Designing a minibinder against ArsD

The target is ArsD, annotated as an arsenical resistance operon transcriptional repressor, from a Verrucomicrobiales bacterium. The binding site combines its loops and helices.

Target sequence: MAKLFFILIFMKNIQVYDPALCCPTGVCGPSVDPDLVRVSALIAKLKKDGHSVERYNLGQQPTEFITNSVVKTVLAEEGVECLPLIFIDGQLVSRGEYPDLSVWNGWLEDGSPEI

Starting minibinder, 91 residues: HLSVFEQMSAADKAEVRRILRELRAYIAENPDEEEFSPEAQADIRRLMNLLQKVKGGIKVFVLLIELLLGVKNGDPGQAQVLENIIDRIEQ

Co-folded model of the target and the binder:
Amino acid sequence: MAKLFFILIFMKNIQVYDPALCCPTGVCGPSVDPDLVRVSALIAKLKKDGHSVERYNLGQQPTEFITNSVVKTVLAEEGVECLPLIFIDGQLVSRGEYPDLSVWNGWLEDGSPEI
Amino acid sequence: HLSVFEQMSAADKAEVRRILRELRAYIAENPDEEEFSPEAQADIRRLMNLLQKVKGGIKVFVLLIELLLGVKNGDPGQAQVLENIIDRIEQ
């Protein structure tokens, strides 16, 4: 009861448009991208906290990159260096980097007054 | 006319043409698949890597993916545009 009410009030819709990689974990051949490992852990935490998180990979879901007009335009004008693109509730909040946890917490303001 | 291909080596142009033909054939053979196979995903990444080497190449990459999706959705106009581009790469 309280958990469902909390989720409905504080849930954010998060969309992450990732660059084309060999795999979503960031492990491709002999190298590991520490940013992608850190982001994967953060995404898991955000989902556990009740947020709706969807990730799109250019090589796996190219349709999503074309149907979002903002993504299509920025990608065409700036190139793959504009990725990742991050949206919260449909608003573009970040491009070209995966922000650290403190930036995410500022965006997500979960309504907890204790912290 | 897509001048981005004039910036590419003959080997890179041949590889782009090969990839586009393979992706087009893959789409035709798998019309109901929602996800690209691992091989198609690798082709898309290779295509991006080749095109990002040249000025304006990422804009062309976005166009080519849009055209491939148009072929997947049965748009004959986009299929014709893609075919014309493939033919021009050979020049």

On the target, the site includes loop residues A20 to C22, L58 to Q61 and G79, and helical residues P62, T63, I66, K72, L75 to E77, V80 and E81. All structures and outcomes here are computed predictions, with nothing measured in the laboratory. Each round makes substitutions in the binder and compares the result with the parent, the best design so far.

1. What do E66I and L69F do together? In the binder's helix 4, E66 rests against target I66 and forms a salt bridge with target K72, while L69 touches target T63. The variant is inferior by the score, and the parent stays. No reliable pose emerges. Losing the charge pair or crowding T63 with a ring could each be responsible.

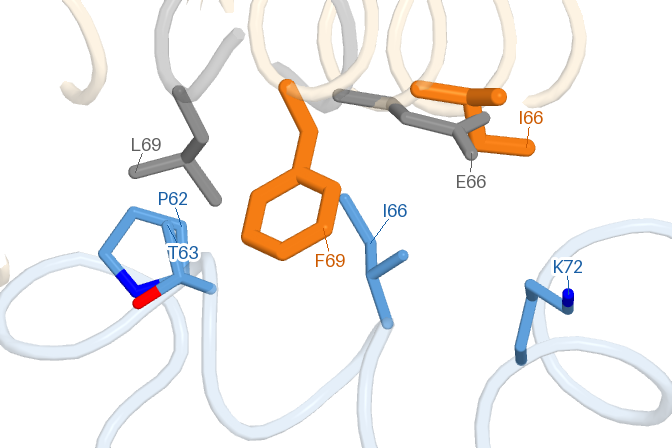
E66I and L69F near target P62, T63, I66 and K72, with old side chains gray, new ones orange and target residues blue. In every panel, a dashed line is a polar contact in that particular model; the text follows the consensus of the predictions, so the two can differ.

2. How does E66F fare alone? It replaces the same glutamate, the partner of target I66 and K72. By the score it is inferior, and it is dropped. The binder again cannot be placed with confidence. Phenylalanine offers a nonpolar surface but cannot pair with lysine, which suggests that the charge matters here.

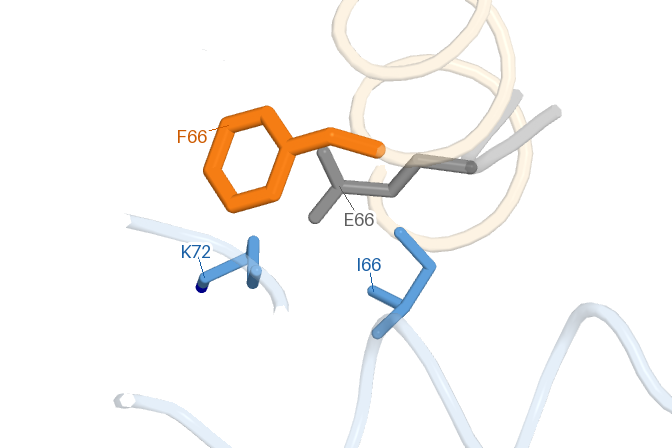
E66F beside target I66 and K72.

3. What follows from F61I? Binder F61, in helix 4, only grazes target L58. The score rates this design inferior, so phenylalanine stays. The prediction settles on no dependable pose. So light a contact hardly explains that, though the ring may support the binder's own core.

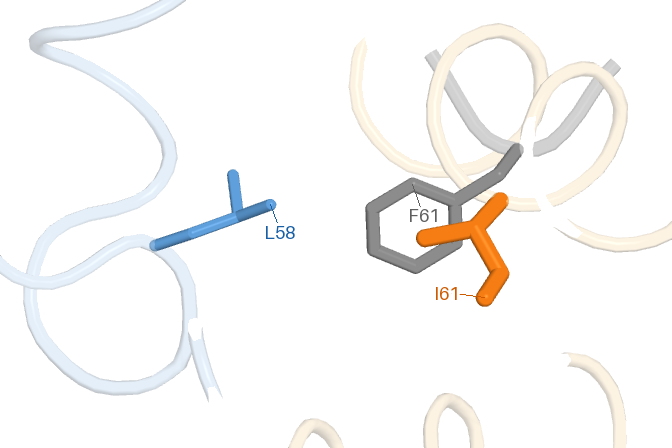
F61I beside target L58.

4. What happens with I44V? In helix 3, binder I44 just brushes target G59. The result is superior by the score and becomes the parent. V44 lies against target P62, binder F36 gains a backbone-to-backbone hydrogen bond with target Q60, and binder I65 reaches target T63. Removing one methyl group probably lets this stretch of the target settle closer.

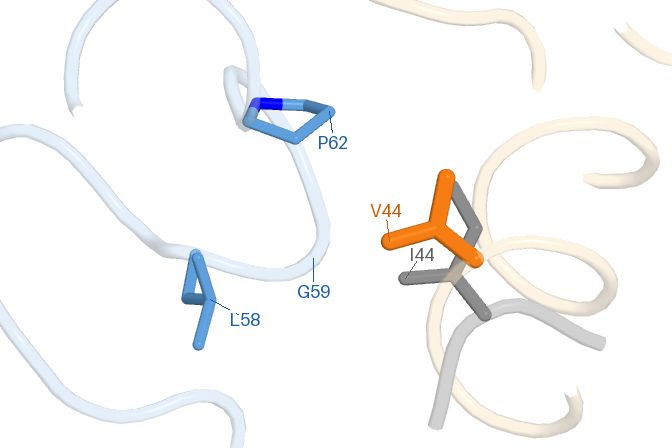
I44V with target L58, G59 and P62.

5. What comes of pairing E35M with E66L? Binder E35, in a loop, touches target Q60, and binder E66 meets target I66 and K72. This pair is far inferior by the score and is discarded. It yields no trustworthy pose. E35M may contribute, but the result fits the earlier nonpolar replacements of E66, which also give up the salt bridge.

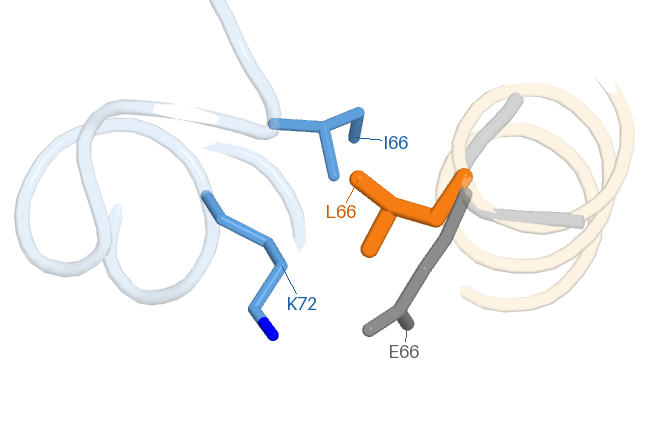
E66L, laid onto the parent's pose, with target I66 and K72.

6. How do F36Q and V44W compare with the parent? Binder F36, in the loop, and V44 both lean on target P62, and F36 shares a backbone hydrogen bond with target Q60. The variant comes out inferior by the score and is set aside. Q36 touches Q60 but loses the hydrogen bond and the P62 contact. W44 still meets P62, while binder L69 leaves target I66. Aromatic rings stack well on proline, so losing the ring at 36 may hurt, as may the bulk at 44.

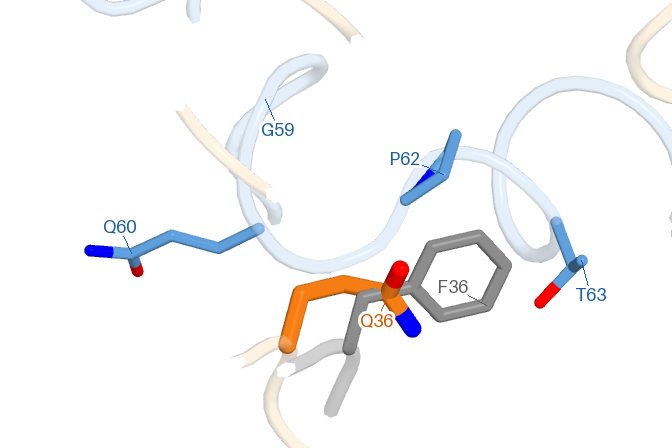
F36Q near target G59, Q60, P62 and T63.

7. What is the effect of Q41R with R45K? In helix 3, binder Q41 lies along target G59 and Q60, and binder R45 against target A20. By the score, the design is far inferior, and both original residues stay. No convincing pose is found. A long, charged arginine may fit poorly against the target's loop, or lysine may be a poor stand-in at 45; the two cannot be separated.

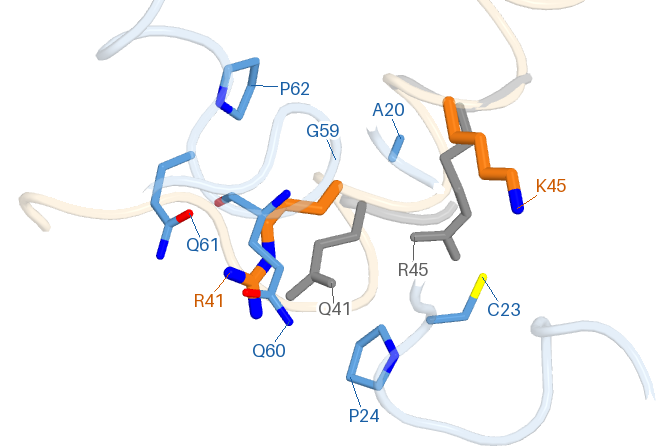
R45K and Q41R, laid onto the parent's pose, near target A20, C23, P24 and G59 to P62.

8. Where do F36Y and Q52N lead? Binder F36 has its backbone bond to target Q60 and its ring on target P62, while binder Q52, in helix 3, skims target V80. The pair proves superior by the score, and both are carried forward. Y36 keeps the same contacts, N52 still only skims V80, and binder K59 loses a contact with target A76. These contacts do not explain the gain, though tyrosine does preserve the ring beside the proline.

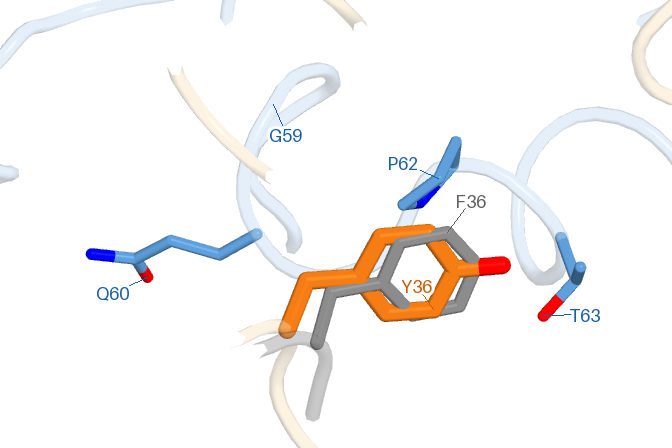
F36Y near target G59, Q60, P62 and T63.

9. What does K53S do? Binder K53, in helix 3, has no lasting contact with the target. The score is about level, so the parent is kept. S53 makes no lasting contact either; binder K59 regains target A76 and binder I58 loses target L75. The position seems to lie outside the working interface.

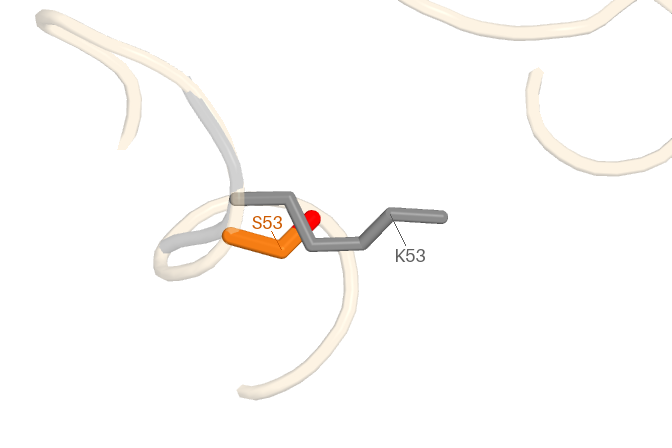
K53S, with no target residue close enough to draw.

10. How do I58M and L69I perform together? In helix 4, binder I58 covers target L75, G79 and V80, and binder L69 meets target T63 and I66. The combination is inferior by the score and is not kept. Both new residues retain those partners. Binder N52 and K59 gain contact with target V80 and A76 respectively, but binder V44 loses target P62. Isoleucine branches close to the backbone and might shift the helix at 69, although neither substitution is isolated.

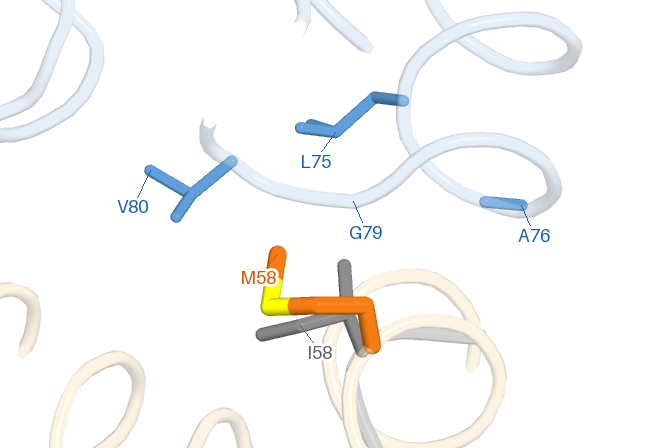
I58M with target L75, A76, G79 and V80.

11. What about E15K with I58D? Binder E15, in helix 2, makes no steady target contact, whereas binder I58 sits on target L75, G79 and V80. The score marks the variant far inferior, and the parent stands. The binder has no reliable placement. Burying aspartate's charge on a nonpolar patch is the likelier cause, but the charge reversal at 15 could also matter.

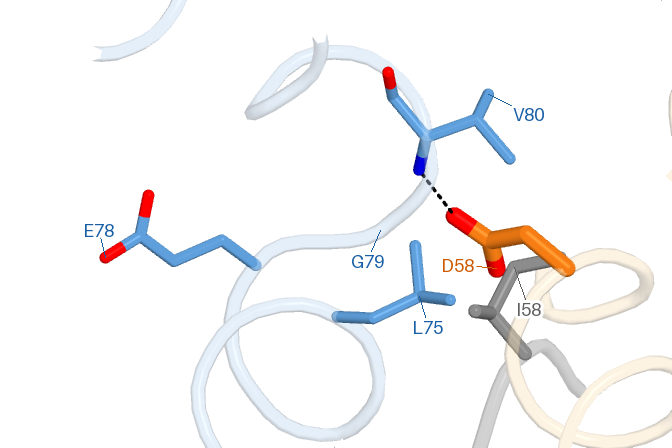
I58D near target L75, E78, G79 and V80.

12. What results from Q41H and V62L? Binder Q41 contacts target G59 and Q60, and binder V62, in helix 4, nestles among target K72, L75 and A76. This design is inferior by the score, so neither substitution is retained. H41 keeps its partners, L62 trades K72 for target I66, and binder K59 touches target A76. Leucine may be too long for valine's niche, though histidine could share the blame.

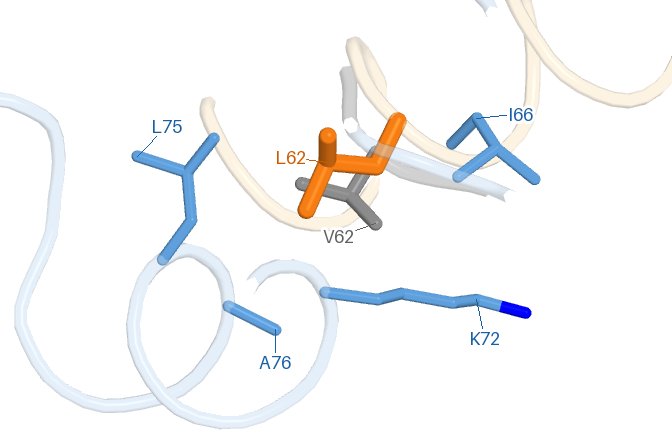
V62L with target I66, K72, L75 and A76.

13. How does the design respond to M48V and V81A? Binder M48, in helix 3, touches target A20 and V80; binder V81, in helix 5, has no regular target contact. Judged by the score, the variant is superior and takes over as parent. V48 only grazes target L58 and V80, A81 stays clear, and binder K59 gains target A76. A smaller residue at 48 may ease the fit, but V81A could act through the binder's fold.

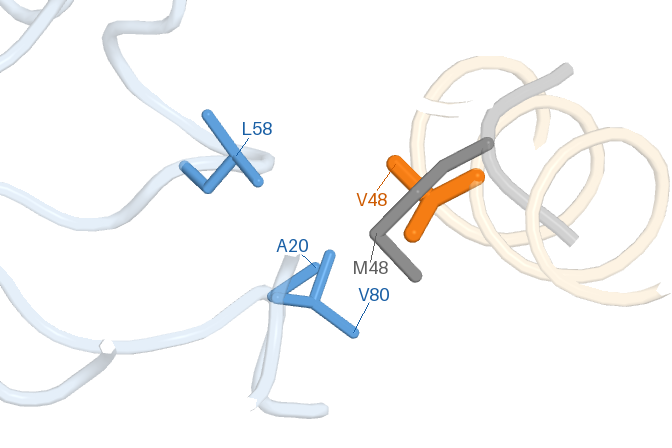
M48V near target A20, L58 and V80.

14. What does I58V change? It shortens the binder isoleucine that rests on target L75, G79 and V80. The score hardly moves, and the parent remains. V58 reaches the same residues, and binder K59 adds a salt bridge with target E77. The patch appears to tolerate a smaller nonpolar side chain, and the extra charge pair brings no clear benefit.

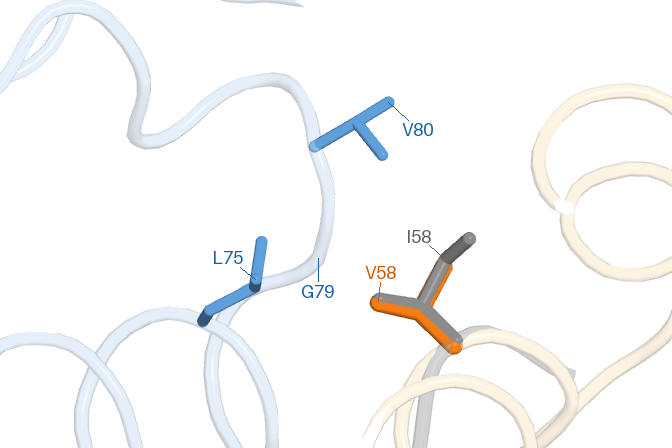
I58V with target L75, G79 and V80.

15. How does E35D turn out? Binder E35 now lightly touches target Q60 and Q61. The design is roughly equal to the parent by the score and is not adopted. D35 forms a hydrogen bond with Q61. At a loop position probably open to water, such a bond may do little more than replace one with solvent.

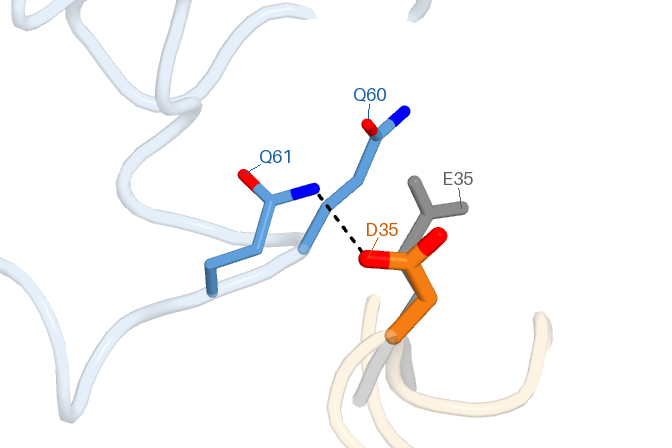
E35D beside target Q60 and Q61.

16. What do A28K and I58M do together? Binder A28, in helix 2, has no steady target contact, and binder I58 lies on target L75, G79 and V80. The pair is superior by the score and becomes the parent. K28 stays off the target and M58 keeps isoleucine's partners. Binder N52 now presses against target V80 and hydrogen-bonds to its backbone and to target E81. Flexible methionine may let N52 settle in. However, I58M also appears in the inferior design of round 10, with another companion and parent, so it cannot take the credit alone.

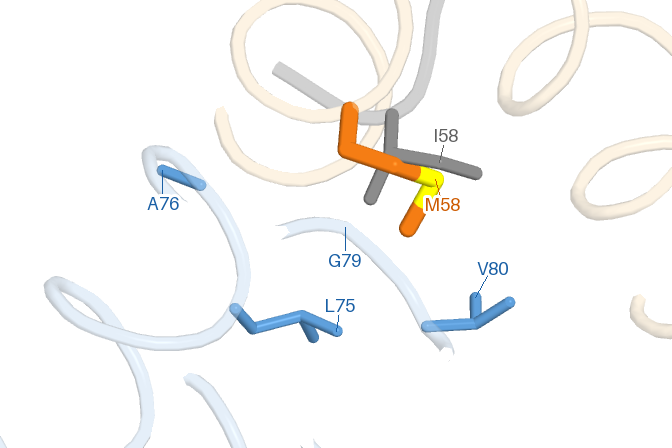
I58M with target L75, A76, G79 and V80.

The best design overall comes from round 16 and carries A28K, F36Y, I44V, M48V, Q52N, I58M and V81A. It is far superior to the start by the score, and its interface is predicted with confidence.

Final sequence: HLSVFEQMSAADKAEVRRILRELRAYIKENPDEEEYSPEAQADVRRLVNLLNKVKGGMKVFVLLIELLLGVKNGDPGQAQALENIIDRIEQ

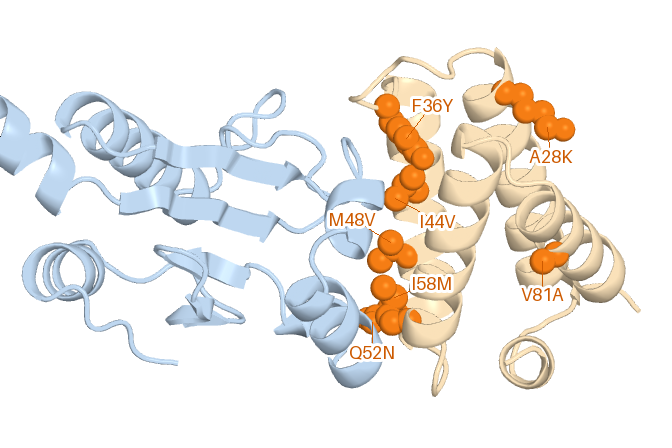
The whole final complex, with the target pale blue, the binder pale orange and side chains that differ from the start as orange spheres.

The predictions favor a largely nonpolar face on the binder's helix 4. Position 58 suits methionine, isoleucine or valine over target L75, G79 and V80. Binder V62 fits beside target K72, L75 and A76, while binder F61 meets target L58, and binder I65 and L69 cover the region around target T63. Glutamate at 66 supplies a charge partner for target K72.

In the binder's loop, the predictions favor an aromatic ring at 36 against target P62, with a backbone bond to target Q60. In helix 3, the best design has small valines at 44 and 48, keeps Q41 and R45 against the target's loops, and uses N52 for hydrogen bonds at target V80 and E81.

The predictions argue against nonpolar residues at binder position 66 and isoleucine at 61. With less certainty, since these are tested only in pairs, they also discourage aspartate at 58, larger residues at 44 and 62, and replacing the ring at 36 with glutamine or altering Q41, R45 or L69.